The target is the small subunit of nitrite reductase (NADH) from Actinomycetes, or possibly one domain of it: MITITEPVAARTWIPVCRLDDLEPGWGEAALIIDDHGAPAQVALFRLDDDNVYATSNTDPHTGAEVMARGIVGSRGDAPTVASPLHKEIYDLRTGAGLTDPELALRSYPVRLTDGTVELGLD

The starting binder is this nanobody, numbered sequentially along its chain: EVQLLESGGGEVQPGGSLRLSCAASGFAVSTSLMSWYRQAPGKQREWVSTISAGGNTYYAESVKGRFTISRDNAKNTLYLQMSSLRAEDTAVYYCAKPKVLIIILGRVTFIDTYWGQGTLVTVKP

This is the structural model for those sequences.
């Protein structure tokens, strides 16, 4: 019996920008529009040379589209972002609320292909 | 088969108006991401406007307030109403159906796009 622990490959990977377009330690907001849903704002965070994370730009506490302006940091080995409107801190890998476990920041898959940042959409 | 056919281009005086049409077949405009692009002689193609499946509209800064994108679901047709036209609006205008549109850092990226053949708009100097 084979157990699949990852999503089956129905995911679409879209190029968003070059890695060199992103400033280390900062976030950038992207607007994504497709055939199926309301437009989505995604925050992209670059922490060091090759580490990029993507979350919703929506602050889970306030509903405001501001997470790309959040303060990037770390807590142990976990990369984090703190809301620019509140002190709530989120794990960038998972979106889990680290200061309030009942809050979560939606996380998107990201990969790098030959210096291109690609975002995974369902 | 997806097909896009633009019409309505022509010659116009500065300050004038034109309405471009894009007749679509092979899919429903009413439920699709649809865009207008333009290419002036010697320049790169640039994004003009987009209407999402949900009806939200987006415009390049250079045309905001002067151009209006719309659609007629019964005719399966996309429109671009252009007003207050300027010499720098002279270009071949393309109807397009991108699968995904991405806006980041002031840039627009288009994924898996179908294109029409274009219609020429000339605004006299």
């Amino acid at each position: 019996m084979i157990t699949i622990t990852e999503p089956v490959a129905a995911r679409t990977w879209i190029p968003v920008c070059r890695l060199d377009d992103l400033e280390p330690g900062w976030g950038e907001a992207a607007l994504i529009i497709d055939d199926h849903g309301a437009p989505a704002q995604v925050a992209l965070f670059r922490l060091d040379d090759d580490n990029v994370y993507a979350t919703s730009n929506t602050d889970p506490h306030t509903g405001a589209e501001v997470m790309a302006r959040g303060i990037v940091g770390s807590r142990g080995d976990a990369p984090t972002v703190a809301s620019p409107l509140h002190k709530e801190i989120y794990d960038l890998r998972t979106g889990a609320g680290l200061t309030d476990p009942e809050l979560a920041l939606r996380s998107y898959p990201v990969r790098l292909t030959d210096g291109t940042v690609e975002l995974g959409l369902d | 088969e997806v097909q896009l056919l633009e019409s309505g281009g022509g010659e116009v005086q500065p300050g004038g108006s034109l309405r471009l049409s894009c007749a679509a077949s092979g899919f429903a405009v009413s439920t699709s991401l649809m865009s207008w692009y333009r290419q002036a002689p010697g320049k790169q193609r640039e994004w003009v406007s987009t209407i999402s499946a949900g009806g939200n509209t987006y415009y390049a800064e250079s045309v905001k307030g002067r151009f209006t994108i719309s659609r007629d679901n019964a005719k399966n047709t996309l429109y671009l109403q252009m007003s207050s036209l300027r010499a720098e609006d002279t270009a071949v205008y393309y109807c397009a159906k991108p699968k995904v549109l991405i806006i980041i850092l002031g840039r627009v990226t288009f994924i898996d796009t179908y294109w029409g053949q274009g219609t020429l708009v000339t605004v006299k100097p």

Every structure and change in binding here is a prediction, not a measurement.

## I102V

Binder I102, in CDR3, rests against the target's strand residues I14 and I32. How would a variant with I102V compare?

Its predicted affinity is roughly unchanged, so the starting design remains our reference, the best so far. Valine keeps target I32 and trades I14 for V16, suggesting that a smaller branched side chain also suits this hydrophobic patch.

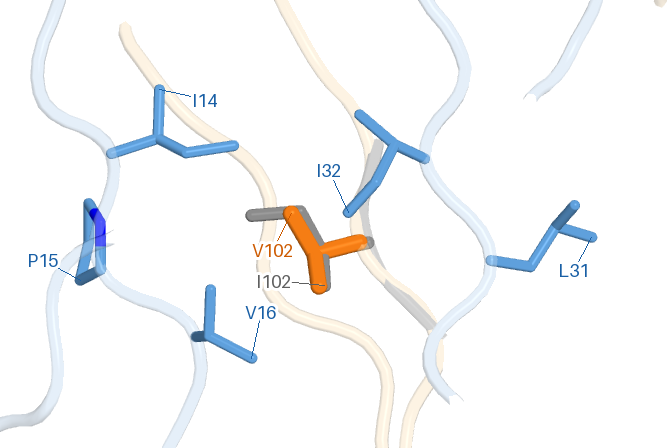
I102V, with the old side chain in gray, the new in orange, and target I14, V16, I32 and neighbors in blue. Here and below, any dashes link polar atoms that lie close in one sampled model; a bond that most other predictions lack is treated as absent in the text.

## N56V

In CDR2, N56 only grazes target P39. What happens when the binder carries N56V?

Predicted binding stays level, and the reference stands. Valine finds no lasting partner, so this position seems peripheral.

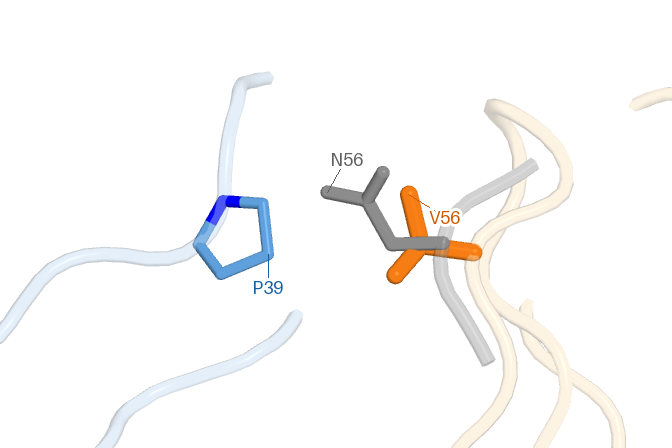
N56V beside target P39.

## L105H

CDR3's L105 lies against the acidic target residues D21 and E28. Would L105H make the binder better?

Probably not; it looks worse. Histidine hydrogen-bonds to E28 but leaves D21, and binder I104 loses target V16. The rigid ring may fit too poorly for its new bond to compensate.

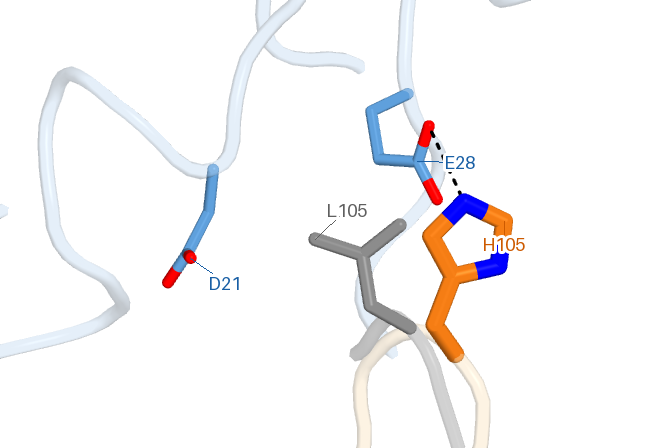
L105H with target D21 and E28.

## I103M

I103 in CDR3 leans on target L31, and their backbones share a hydrogen bond. How would affinity change with I103M?

It is predicted to rise, making this variant the reference. Methionine keeps the same contacts, while binder K99 gains a backbone hydrogen bond with target D35. A flexible side chain may let the loop settle more comfortably along the target's strand.

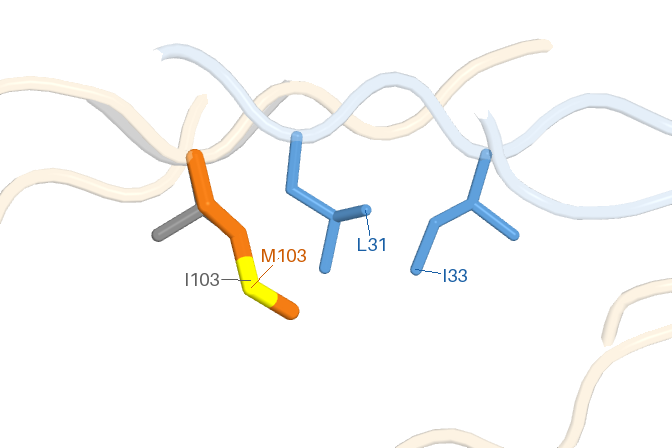
I103M with target L31 and I33.

## L101V and I104R

In CDR3, L101 touches target I33 and pairs with its backbone, while I104 covers target V16, C17 and A30. What do L101V and I104R do together?

Predicted binding deteriorates sharply, and the binder can no longer be placed reliably. Pushing a charged arginine into a nonpolar patch is a plausible cause, but neither mutation is tested alone. Both are dropped.

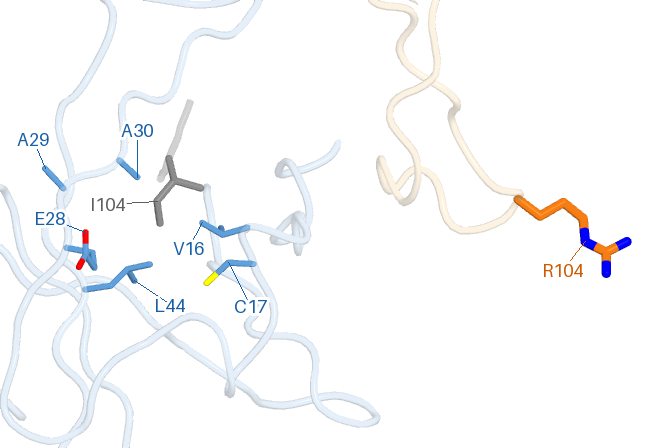
I104R, overlaid on the reference pose, near target V16, C17, A30 and L44.

## I102L

Back at I102, whose target partners are I14 and I32, would I102L help?

Probably not; the prediction is worse. Leucine touches target V16 and I32, as valine did, but the binder's K99 loses its bond to target D35, and its I104 loses target C17. Isoleucine and valine both branch at the beta carbon, favoring an extended backbone, and that may be what leucine lacks.

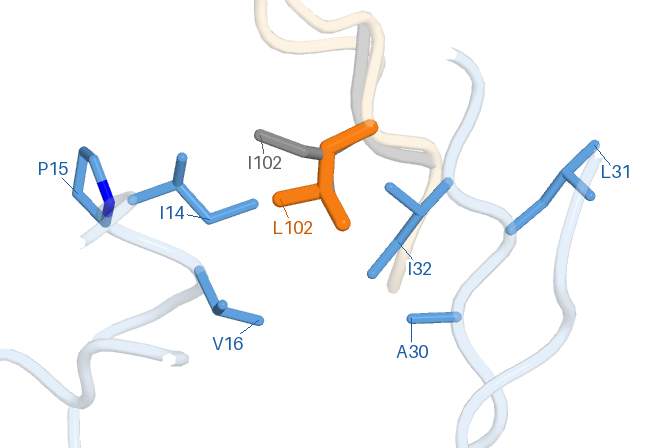
I102L among target I14, V16, A30 and I32.

## T50Y

T50, in CDR2, has no steady contact with the target. Imagine the reference with T50Y: how does it compare?

Its expected affinity is far lower. Tyrosine makes no steady contact either, yet binder L33 loses its packing against target I33 and D34, and binder Y58 leaves target L31. The bulky ring probably displaces its neighbors, at a cost that a new hydrogen bond from binder Y114 to target D35 cannot repay.

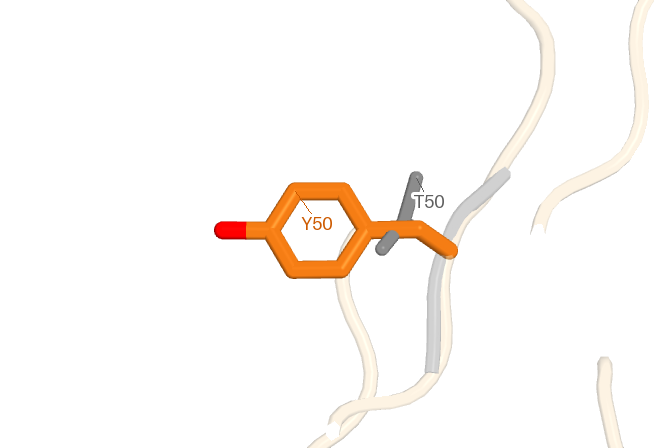
T50Y, with the old binder overlaid on the new pose and no target residue close enough to draw.

## A53N

CDR2's A53 just brushes target D35. What happens with A53N?

Binding is predicted to hold level, so alanine stays. Asparagine only skims the target loop from D34 to G37. Binder K99 loses its backbone bond to D35, which suggests that this bond alone does not decide an outcome.

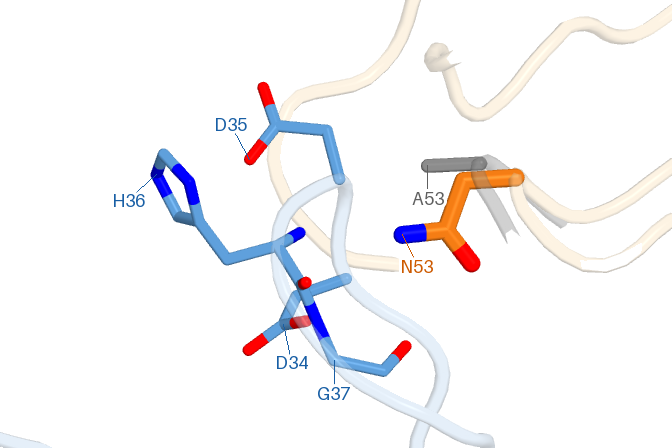
A53N beside target D34, D35, H36 and G37.

## P98I

P98 sits near the start of CDR3, without a regular partner on the target. Would P98I be an improvement?

Probably not; it looks far worse, with no dependable bound pose. Contacts do not explain this, but proline's restricted backbone may help aim the loop.

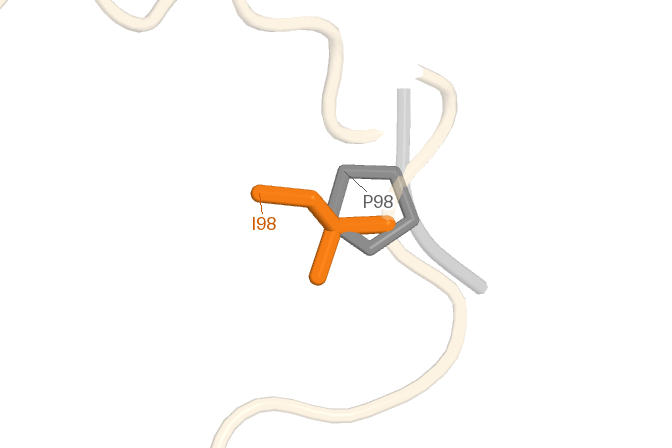
P98I, with no target residue near enough to show.

## R107Y

R107 in CDR3 forms a salt bridge with D21, on a target helix. Where would R107Y leave affinity?

Far below the reference, according to the prediction, and with the binder's placement uncertain. Neutral tyrosine cannot replace the charge pair, which likely anchors this part of the loop.

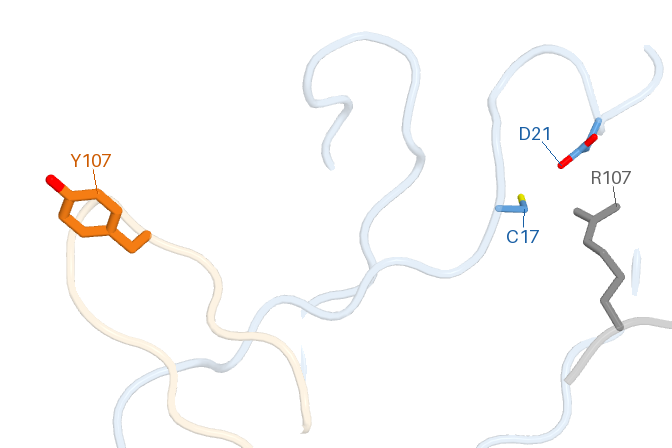
R107Y, overlaid on the reference pose, near target C17 and D21.

## V100I

In the reference, CDR3's V100 makes only glancing contact with target I14, I32, I33 and D34. What does V100I do?

Predicted binding improves, and V100I joins I103M in the reference. Isoleucine settles against I14, its extra carbon apparently closing a gap while preserving the beta branch.

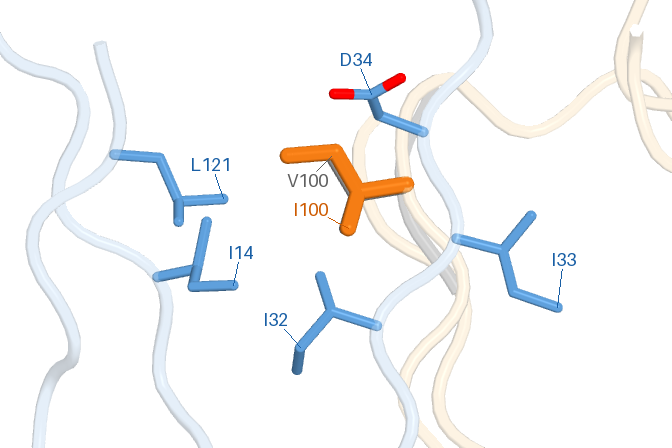
V100I among target I14, I32, I33, D34 and L121.

## R107Y alongside I100

With I100 in place, binder R107 still pairs with target D21. Would R107Y help in this setting?

Probably not; it again looks far worse and yields no trustworthy pose. Better packing elsewhere does not seem to make the arginine dispensable.

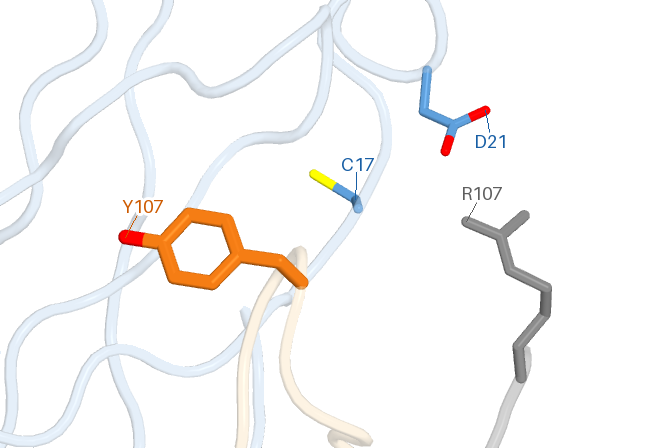
R107Y, overlaid on the updated reference pose, with target C17 and D21.

## L33I

The binder's L33, in CDR1, nestles against the target's I33, D34 and D35. How would an L33I variant compare?

Its computed affinity is lower. Isoleucine still touches target I33 and D34, but exchanges packing against D35 for a hydrogen bond from its own backbone. D35 also gains a salt bridge with binder K97 and loses its backbone bond with binder K99. Leucine's shape may fit this spot better.

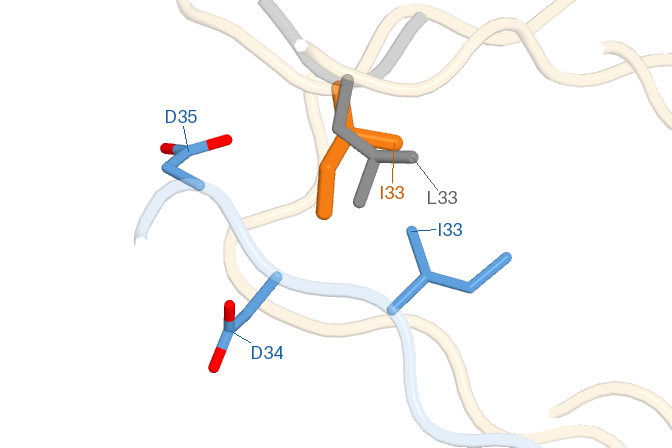
Binder mutation L33I with target I33, D34 and D35.

## Y58F and L101P

CDR2's Y58 lies across target L31 and I33, and binder L101 meets that same I33 through packing and a backbone hydrogen bond. What happens with Y58F plus L101P?

Modelled binding falls steeply, and no convincing complex emerges. Proline is the natural suspect, since it lacks the amide hydrogen used in strand pairing, but the loss of tyrosine's hydroxyl could also contribute.

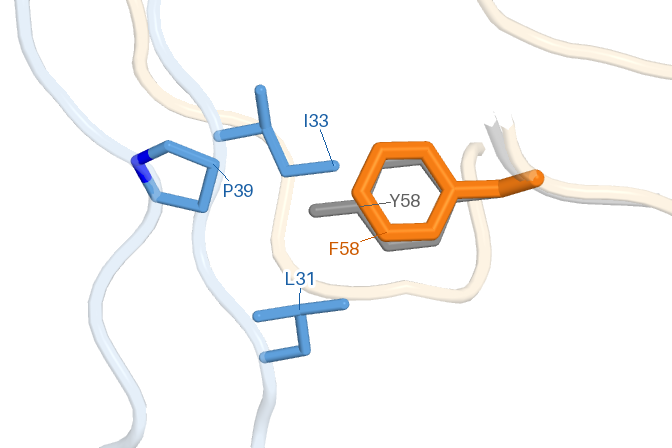
Y58F, overlaid on the reference pose, near target L31, I33 and P39.

## A28T and F110P

Neither A28 in CDR1 nor F110 in CDR3 consistently touches the target. Would A28T with F110P make a better binder?

Probably, yes: predicted binding improves, and both enter the reference. Neither new residue makes steady contact, so the interface offers no explanation. Proline might stiffen CDR3 in a useful shape, but the gain could come from either mutation or both.

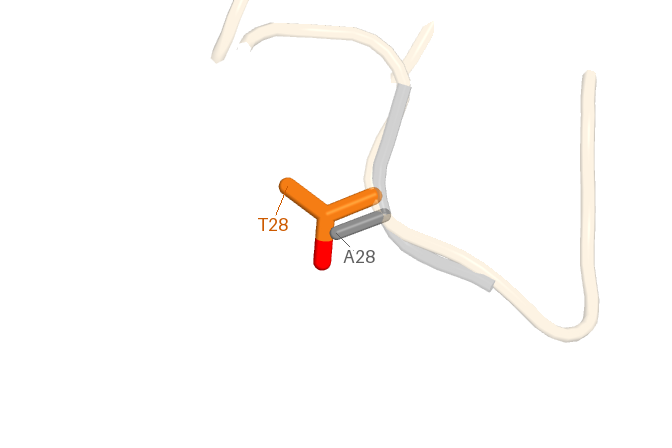
A28T, with no target residue within drawing range.

## L105K

Binder L105 still sits against target D21 and E28. How would affinity compare with L105K?

It is predicted to be about the same, so leucine stays. Lysine keeps both partners and hydrogen-bonds to D21's backbone, though its positive charge brings no evident gain. Binder I104 loses target V16, as it did with histidine, so histidine's setback more likely reflects its shape or its loss of D21.

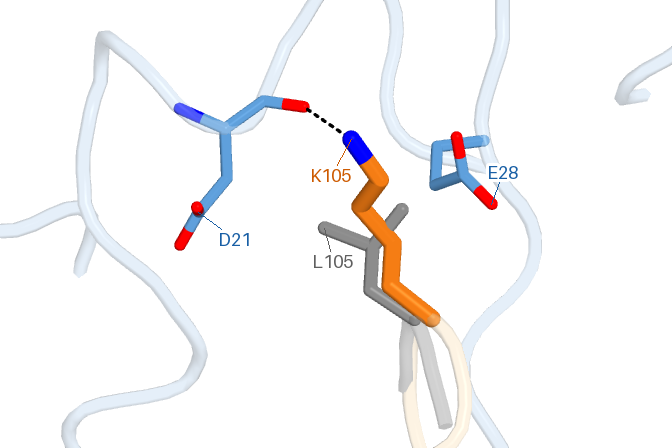
L105K with target D21 and E28.

## What this target wants

The best design carries A28T, V100I, I103M and F110P, and is predicted to bind far better than the start: EVQLLESGGGEVQPGGSLRLSCAASGFTVSTSLMSWYRQAPGKQREWVSTISAGGNTYYAESVKGRFTISRDNAKNTLYLQMSSLRAEDTAVYYCAKPKILIMILGRVTPIDTYWGQGTLVTVKP

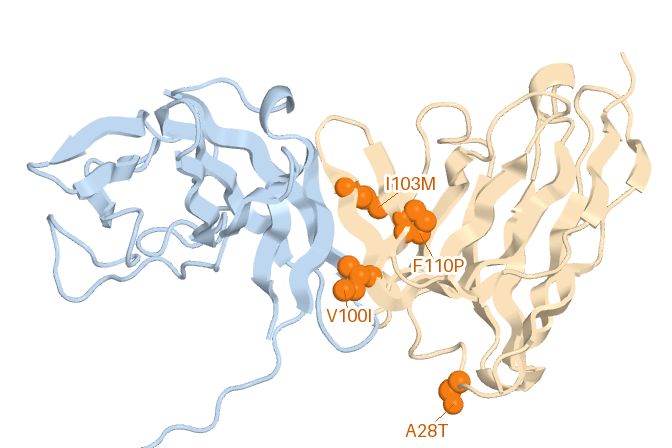
The final complex, with the target in pale blue, the binder in pale orange and the changed side chains as orange spheres.

The predictions favor a hydrophobic CDR3 that pairs its backbone, at positions 101 and 103, with target I33 and L31. They prefer isoleucine at 100 to reach target I14, a beta-branched residue at 102 and methionine at 103. Binder I104 covers target V16, C17 and A30, and binder I111 rests on target P15.

At the target's acidic D21 and E28, binder position 105 accepts leucine or lysine, while 107 favors arginine for its salt bridge. The binder's L33 and Y58 flank the target stretch from L31 to D35, and its K97 and K99 hold D35. Away from direct contact, the predictions favor keeping binder P98 and T50, along with T28 and P110 as a pair.

In the binder, they argue against a bulky ring at 50, isoleucine at 33 or 98, leucine at 102, histidine at 105 and tyrosine at 107. Proline at 101 and a charge at 104 also look risky, though each appears only alongside another mutation.